# Minibinder design against an antitoxin Xre/MbcA/ParS-like domain

The target is an antitoxin Xre/MbcA/ParS-like toxin-binding domain-containing protein from Gammaproteobacteria.

Target sequence: MEIEMAISDTPPEHIVQSALLQNKAESAVGLKIACRIIQQWGASADQIEQILNLPYDLCQEAIEMAEVSLQPDQLHRIALVLDIHASLRSLFMNPDNVKGFITMQNYNAFFAGQTPLELLASGDMDELIRLKEHLSGLLIS

Starting binder: SPLTPEQIATILRIGGDAETKVLRREIIRAVEEGPLSEEARNDRIVDLAARLLARHNARVAYEALNQ

Co-folded model of the target and the binder:
Amino acid sequence: MEIEMAISDTPPEHIVQSALLQNKAESAVGLKIACRIIQQWGASADQIEQILNLPYDLCQEAIEMAEVSLQPDQLHRIALVLDIHASLRSLFMNPDNVKGFITMQNYNAFFAGQTPLELLASGDMDELIRLKEHLSGLLIS
Amino acid sequence: SPLTPEQIATILRIGGDAETKVLRREIIRAVEEGPLSEEARNDRIVDLAARLLARHNARVAYEALNQ
Repeated sequence: MEIEMAISDTPPEHIVQSALLQNKAESAVGLKIACRIIQQWGASADQIEQILNLPYDLCQEAIEMAEVSLQPDQLHRIALVLDIHASLRSLFMNPDNVKGFITMQNYNAFFAGQTPLELLASGDMDELIRLKEHLSGLLIS
Repeated sequence: SPLTPEQIATILRIGGDAETKVLRREIIRAVEEGPLSEEARNDRIVDLAARLLARHNARVAYEALNQ
């Protein structure tokens, strides 16, 4: 363990991803939670598949899964969804205001006329990261 | 659908800092409290578990970097 620490100057993304959800039981819970969060945002099945890069049937199966093995990209997307959720709940005390925010078009400079949900559902990992960072910036100010 | 008892146990086994302990306590309280509506209780548990997992992922990443 100390040897691995000496090799890395900054956390490589793959180390961060594997450290985040390296336990298969935790991955299964993370997947179920992420699917539920995105559904609560009002996402369609197709949008869920784009956000998480996985088939919607897996979200249905996740309801009862004890363990799951996911690709690093999928684990990273789950972690981003959890981070975005936590930020939104810190910004908005009422859960209904979270859904209002995620589906509202009135964000100009950052969202360029898209809703936050549409931005996330592009399937582009960089858009998930952009939203996570944007929300983090709002919490700091 | 609500988190299963097994899934809740997985979350509650996660150790960590003071904020993690607060989130664990809130999850236990939500599980043990009488009914809020079943849906409201389940949503609260999901919210708390999501926050706990997000914090856990950040801590594990820091620990992997720093030991």

Every structure and binding outcome here comes from prediction, and none from measurement.

## Design 1: Q7E, E19D, L65R

Q7E, E19D and L65R together are predicted to leave binding about unchanged from the template (the best design so far, here the starting binder). In binder helix 1, E7 still lies against target V29 and K32, and a salt bridge replaces the hydrogen bond to K32. D19 makes no lasting contact, while R65 reaches target P72. The pose shifts and binder D43 loses its hydrogen bond to target Q40, so gains and losses may cancel. The template stays.

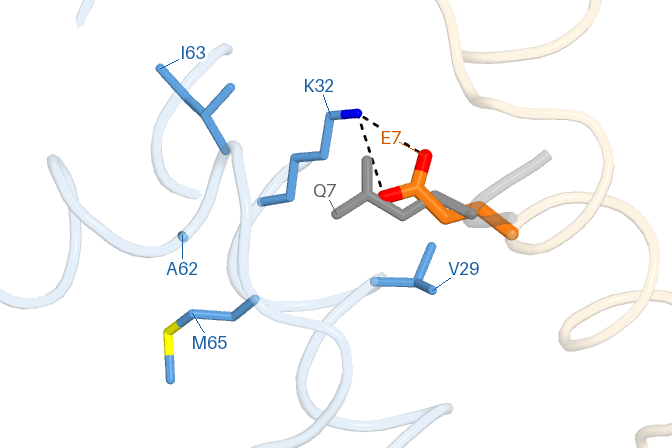
Q7E near target V29 and K32, with the old side chain gray, the new one orange and target residues blue. In every panel, a dashed line is a polar contact in that particular model; the text goes by what most predictions agree on, which may be fewer bonds.

## Design 2: P2Y, Q7L

In silico, P2Y with Q7L should lower affinity. Y2, in the binder's N-terminal loop, adds contacts with target R36 and I63, but L7 cannot hydrogen-bond to target K32. The binder moves, and its S1 loses a backbone hydrogen bond to target R36. The added nonpolar surface apparently fails to repay these polar losses.

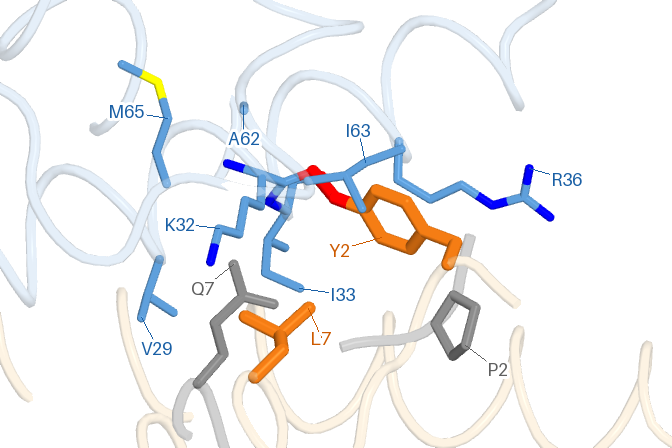
Q7L and P2Y with target V29, K32, R36 and I63.

## Design 3: L3E, A61E

Predicted affinity with L3E and A61E shows a steep decline from the template. Binder L3 covers target K32 and I33, whereas E3 keeps only K32. In helix 3, E61 gives up alanine's contact with target V16. Both mutations put charge at hydrophobic contacts, a likely cause of the drop.

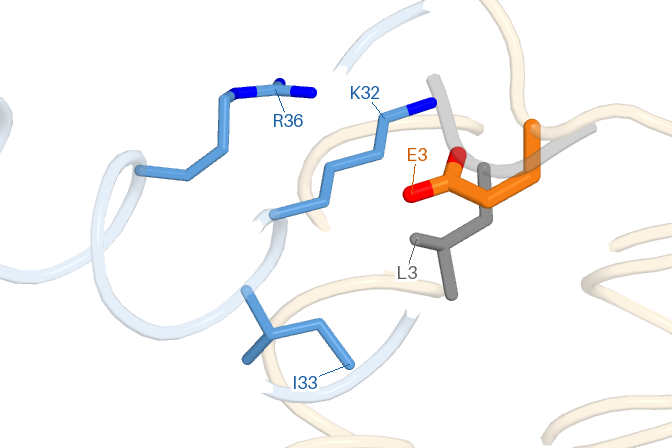
L3E with target K32, I33 and R36.

## Design 4: L3F, Q7E

The L3F, Q7E variant is expected to bind more weakly than the template. F3 retains the contacts with target K32 and I33, and E7 pairs with K32. However, the pose changes, separating binder S1 from target R36 and binder N57 from target L20. The ring may be too bulky for the space leucine fills.

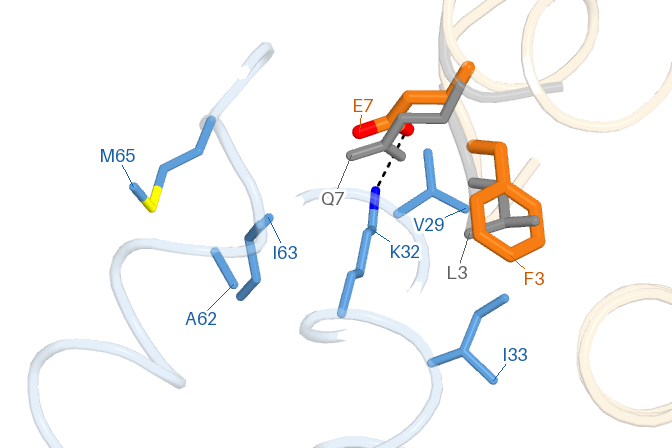
Q7E and L3F with target V29, K32 and I33.

## Design 5: V46T, A50K

With V46T and A50K, the complex is predicted to form far less readily. No reliable pose emerges. In the template's helix 3, V46 rests against target R36, and A50 grazes target I33, I37, L82 and H85. A long, charged lysine probably fits badly in that mostly hydrophobic spot, though threonine's polarity may also contribute.

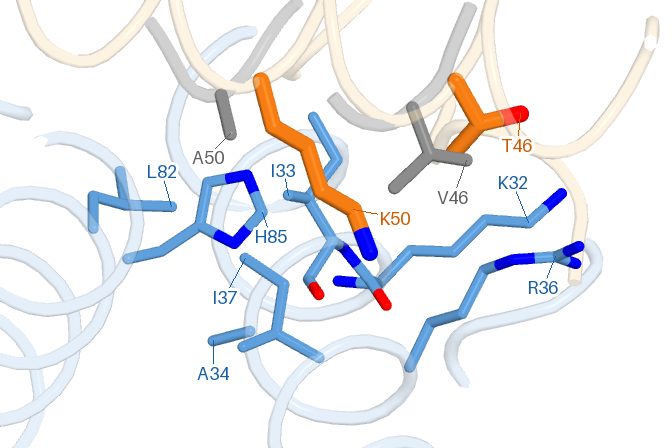
A50K and V46T laid onto the template's pose, near target I33, R36, I37, L82 and H85.

## Design 6: Q7W, Q67K

The prediction is that Q7W and Q67K greatly weaken binding. W7 touches target K32 and I33, but loses glutamine's hydrogen bond to K32 and its contact with target V29. Binder S1, L3 and T10 also shed contacts, suggesting that the indole disturbs the N-terminal segment. Neither residue at binder position 67 holds on to the target.

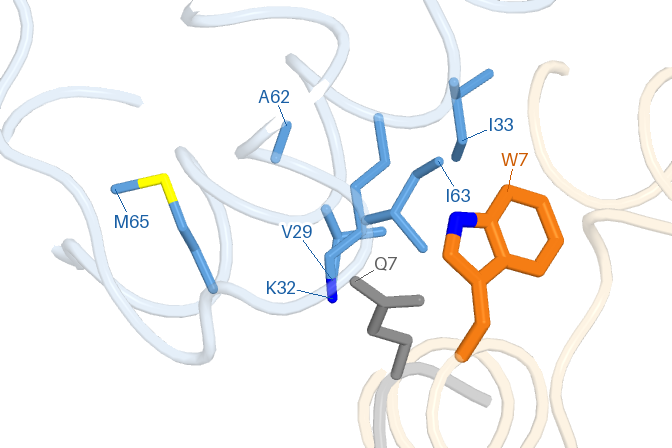
Q7W with target V29, K32 and I33.

## Design 7: Q7N, E39Q, A50I

In silico, Q7N, E39Q and A50I should lower affinity sharply. The binder's placement becomes uncertain. Asparagine may be too short to reach target K32 as Q7 does, and isoleucine may crowd the space by target L82 and H85. Binder E39 has no stable contact to lose.

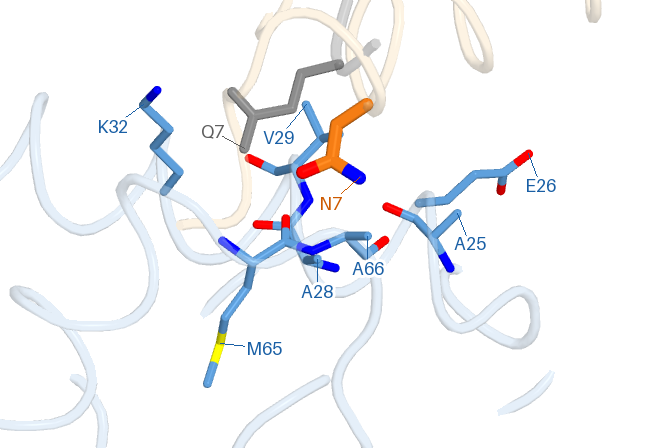
Q7N laid onto the template's pose, near target V29 and K32.

## Design 8: L3H, N57D

For L3H with N57D, computed affinity falls far below the template's. There is no dependable pose to inspect. Histidine is more polar than the leucine covering target I33, and aspartate brings charge to where binder N57 meets target L20 and L21. Either could be responsible.

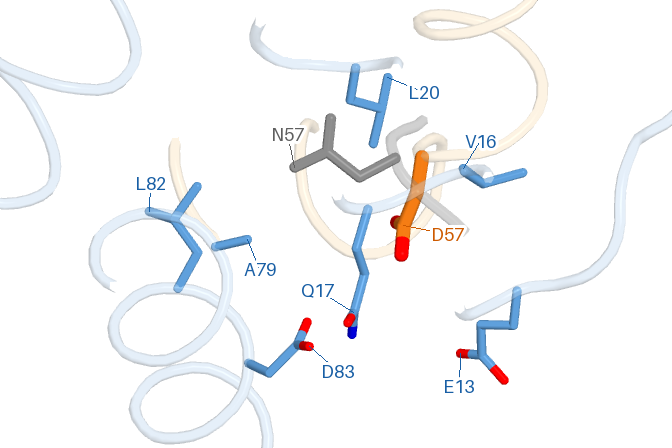
N57D with target V16, L20, L82 and D83.

## Design 9: N42D, L65R

The N42D, L65R variant is predicted to bind more tightly than the template. In helix 3, N42 only brushes target R36, whereas D42 forms a salt bridge with it, alongside binder D43. R65 has no lasting contact, in place of leucine's faint ones with target M5 and P11. Binder S1 gains hydrogen bonds to target K32 and E64, while binder H56 loses its bond to target E26.

The extra acid at R36 is the likeliest explanation, although it is not tested alone. This design becomes the template.

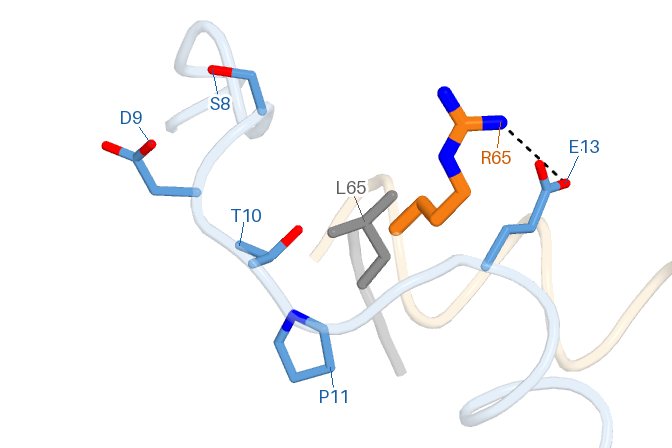
L65R with target D9, T10, P11 and E13.

## Design 10: Q7E, P35S, A50G

With Q7E, P35S and A50G, the modelled complex forms more readily. E7 again forms a salt bridge with target K32, and binder loop position 35 stays off the interface. A50 presses on target H85 in the template, but G50 only skims it, and binder D47 gains a backbone hydrogen bond and closer packing with H85.

Removing the methyl group may let helix 3 settle against the target. Q7E brings no overall gain in designs 1 and 4, so it cannot simply take the credit. All three mutations carry forward into the new template.

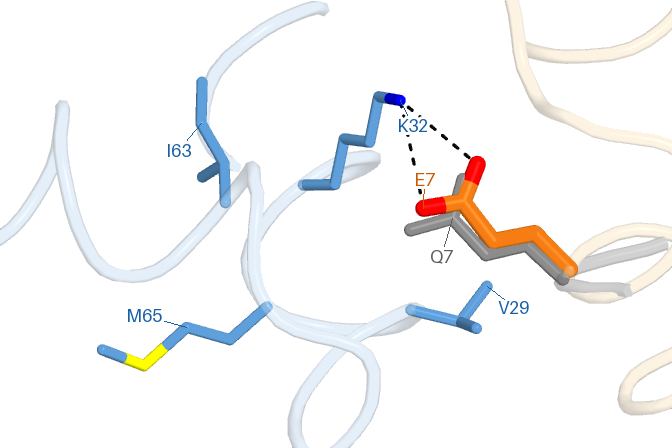
Q7E with target V29, K32 and I63.

## Design 11: E7W, R51Q, V60M

E7W, R51Q and V60M are expected to weaken binding. W7 spreads over target A28, V29, K32 and A62 but forfeits the salt bridge, and binder S1 loses its bonds to target K32 and E64. Q51 removes a positive charge beside target R89, and M60 keeps valine's contact with target A19. The polar losses around K32 seem to outweigh any benefit.

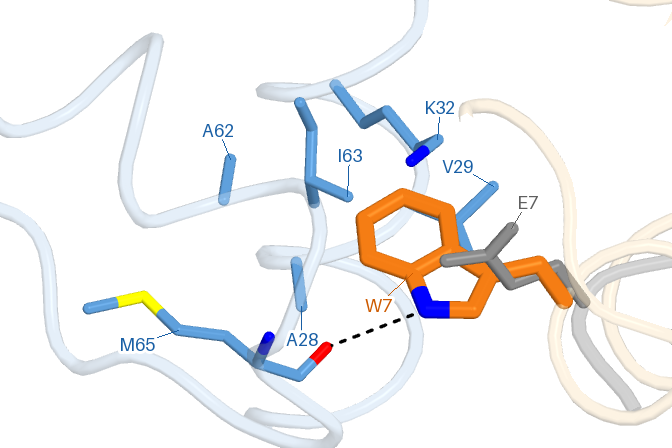
E7W with target A28, V29, K32 and A62.

## Design 12: D43Q, G50N

In silico, D43Q with G50N should reduce affinity substantially. No convincing pose is found. Glutamine cannot reproduce the salt bridge from binder D43 to target R36, and asparagine, like lysine and isoleucine earlier, may be too large for binder position 50.

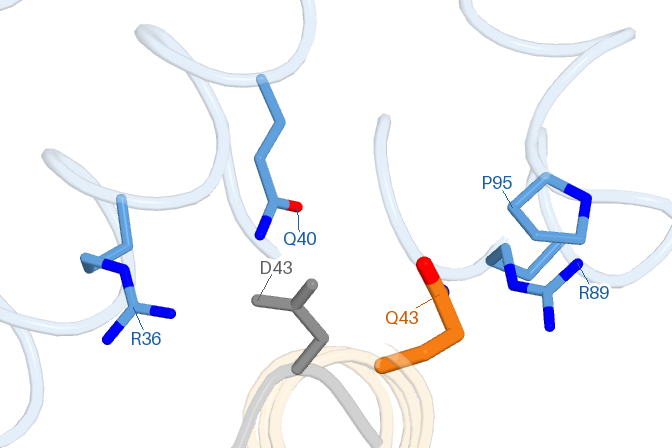
D43Q laid onto the template's pose, near target R36, Q40 and R89.

## Design 13: L3W, I14N, N57R

Predicted affinity with L3W, I14N and N57R shows a large drop from the template. The binder has no well-defined placement. Tryptophan adds bulk by target I33, asparagine replaces the isoleucine lying against target E26, and arginine puts charge by target L20. Their effects cannot be separated.

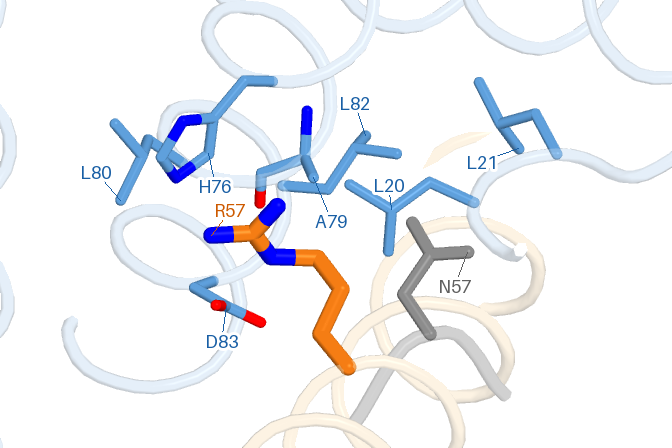
N57R laid onto the template's pose, near target L20, L21, A79 and D83.

## Design 14: S1T, A64F, R65F

Against the template, the S1T, A64F, R65F variant is modelled as the weaker binder. T1 keeps serine's hydrogen bonds to target R36 and E64 but not to K32. Near the end of helix 3, F64 finds target I15, while F65 makes no lasting contact. Binder T10 also leaves target E26. These modest changes only partly explain the result.

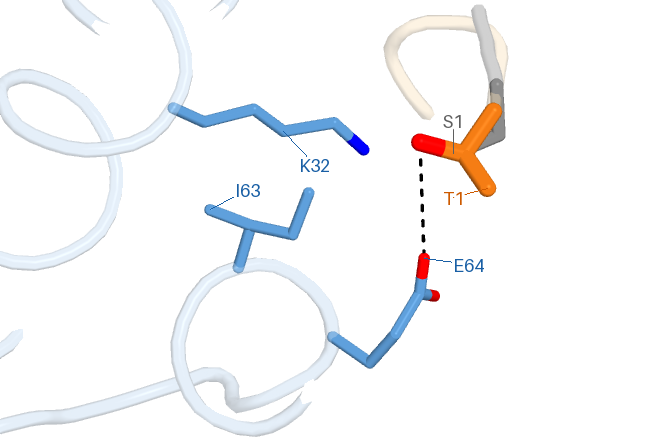
S1T with target K32, I63 and E64.

## Design 15: S1T, L3N, I11M

With S1T, L3N and I11M, the complex is expected to form much less readily. The pose cannot be trusted. S1T is compatible with a defined pose in design 14, which points toward the other mutations: N3 removes hydrophobic cover from target I33, and M11 reshapes the side chain that meets target V29.

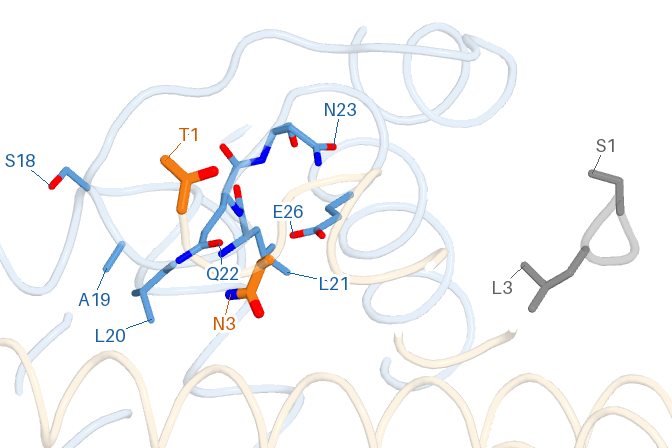
L3N and S1T laid onto the template's pose, with target L20, L21, Q22 and E26.

## Design 16: S1D, L3Y

The prediction is that S1D and L3Y weaken binding severely. D1 keeps none of serine's hydrogen bonds, perhaps because target E64 repels it, and Y3 touches target I33 but no longer K32. The binder shifts, and the losses extend to helix 3, including the salt bridge from binder D42 to target R36.

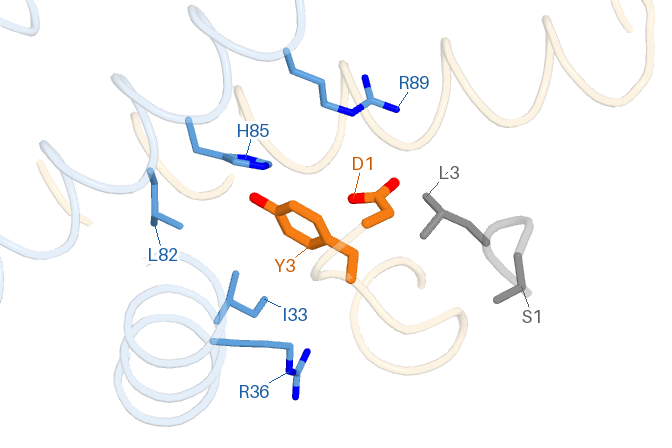
S1D and L3Y with target I33, R36, H85 and R89, the old binder laid onto the new pose.

## Design 17: D47Y, L53Y

In silico, D47Y with L53Y should lower affinity greatly. Y47 lies against target A86 and R89, but loses aspartate's salt bridge to R89 and hydrogen bonds to target H85. Y53 keeps the contact with target L82 and reaches target G30 and the E26 backbone. In the altered pose, binder D43 switches from target R36 to R89. The rings appear to be poor substitutes for the D47 network.

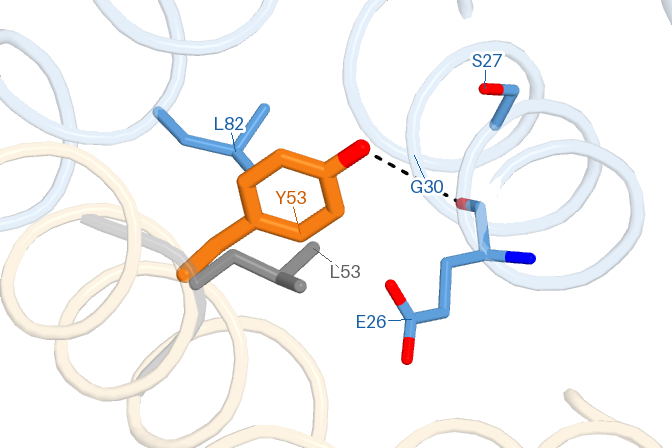
L53Y with target E26, G30 and L82, the old binder laid onto the new pose.

## Design 18: E7S, D47N, L53M

For E7S, D47N and L53M, computed affinity declines steeply from the template. No credible pose remains. S7 and N47 remove the charges that pair with target K32 and R89, a plausible cause, although M53 also alters the side chain facing target L82.

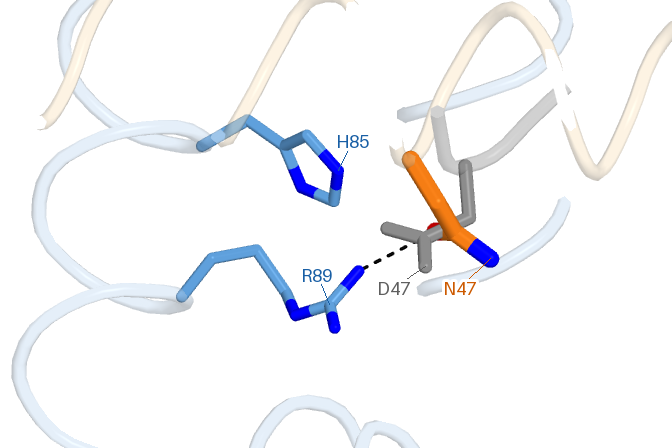
D47N with target H85 and R89.

## Final design

The best overall is design 10, carrying Q7E, P35S, N42D, A50G and L65R. Its modelled interface is confident, and it is predicted to bind far better than the starting binder.

Final binder: SPLTPEEIATILRIGGDAETKVLRREIIRAVEEGSLSEEARDDRIVDLAGRLLARHNARVAYEARNQ

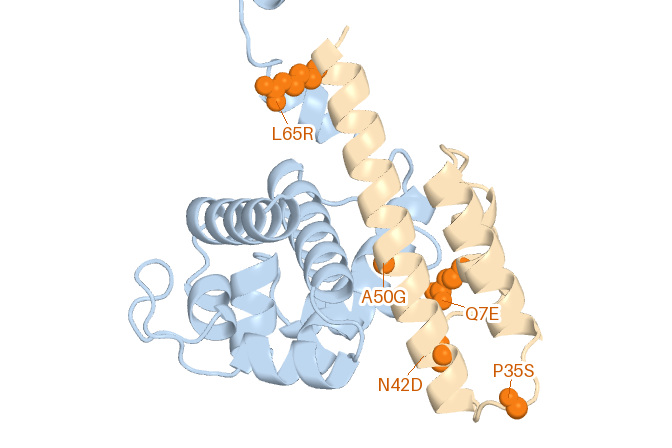
The final complex, with the target pale blue, the binder pale orange and side chains that differ from the start as orange spheres.

## What the target wants

Because the mutations come in groups, preferences at single positions are inferences. The predictions favor acids facing the target's basic residues: binder E7 at K32, D42 and D43 at R36, and D47 at R89 and H85. They also favor serine at binder position 1, bonding to target K32, R36 and E64.

Nonpolar contacts carry the rest, and the predictions favor moderate side chains there: binder L3 at target I33, T10 and I11 at V29, V46 along R36, L53 and A54 at L82, and V60 at A19. Binder position 57 fares best as a neutral asparagine beside target L20, and position 50 as glycine, with alanine tolerated.

The predictions disfavor replacing binder L3 with polar or aromatic residues, enlarging position 50 beyond alanine, charging positions 57 or 61, and trading the salt bridges for aromatic surface.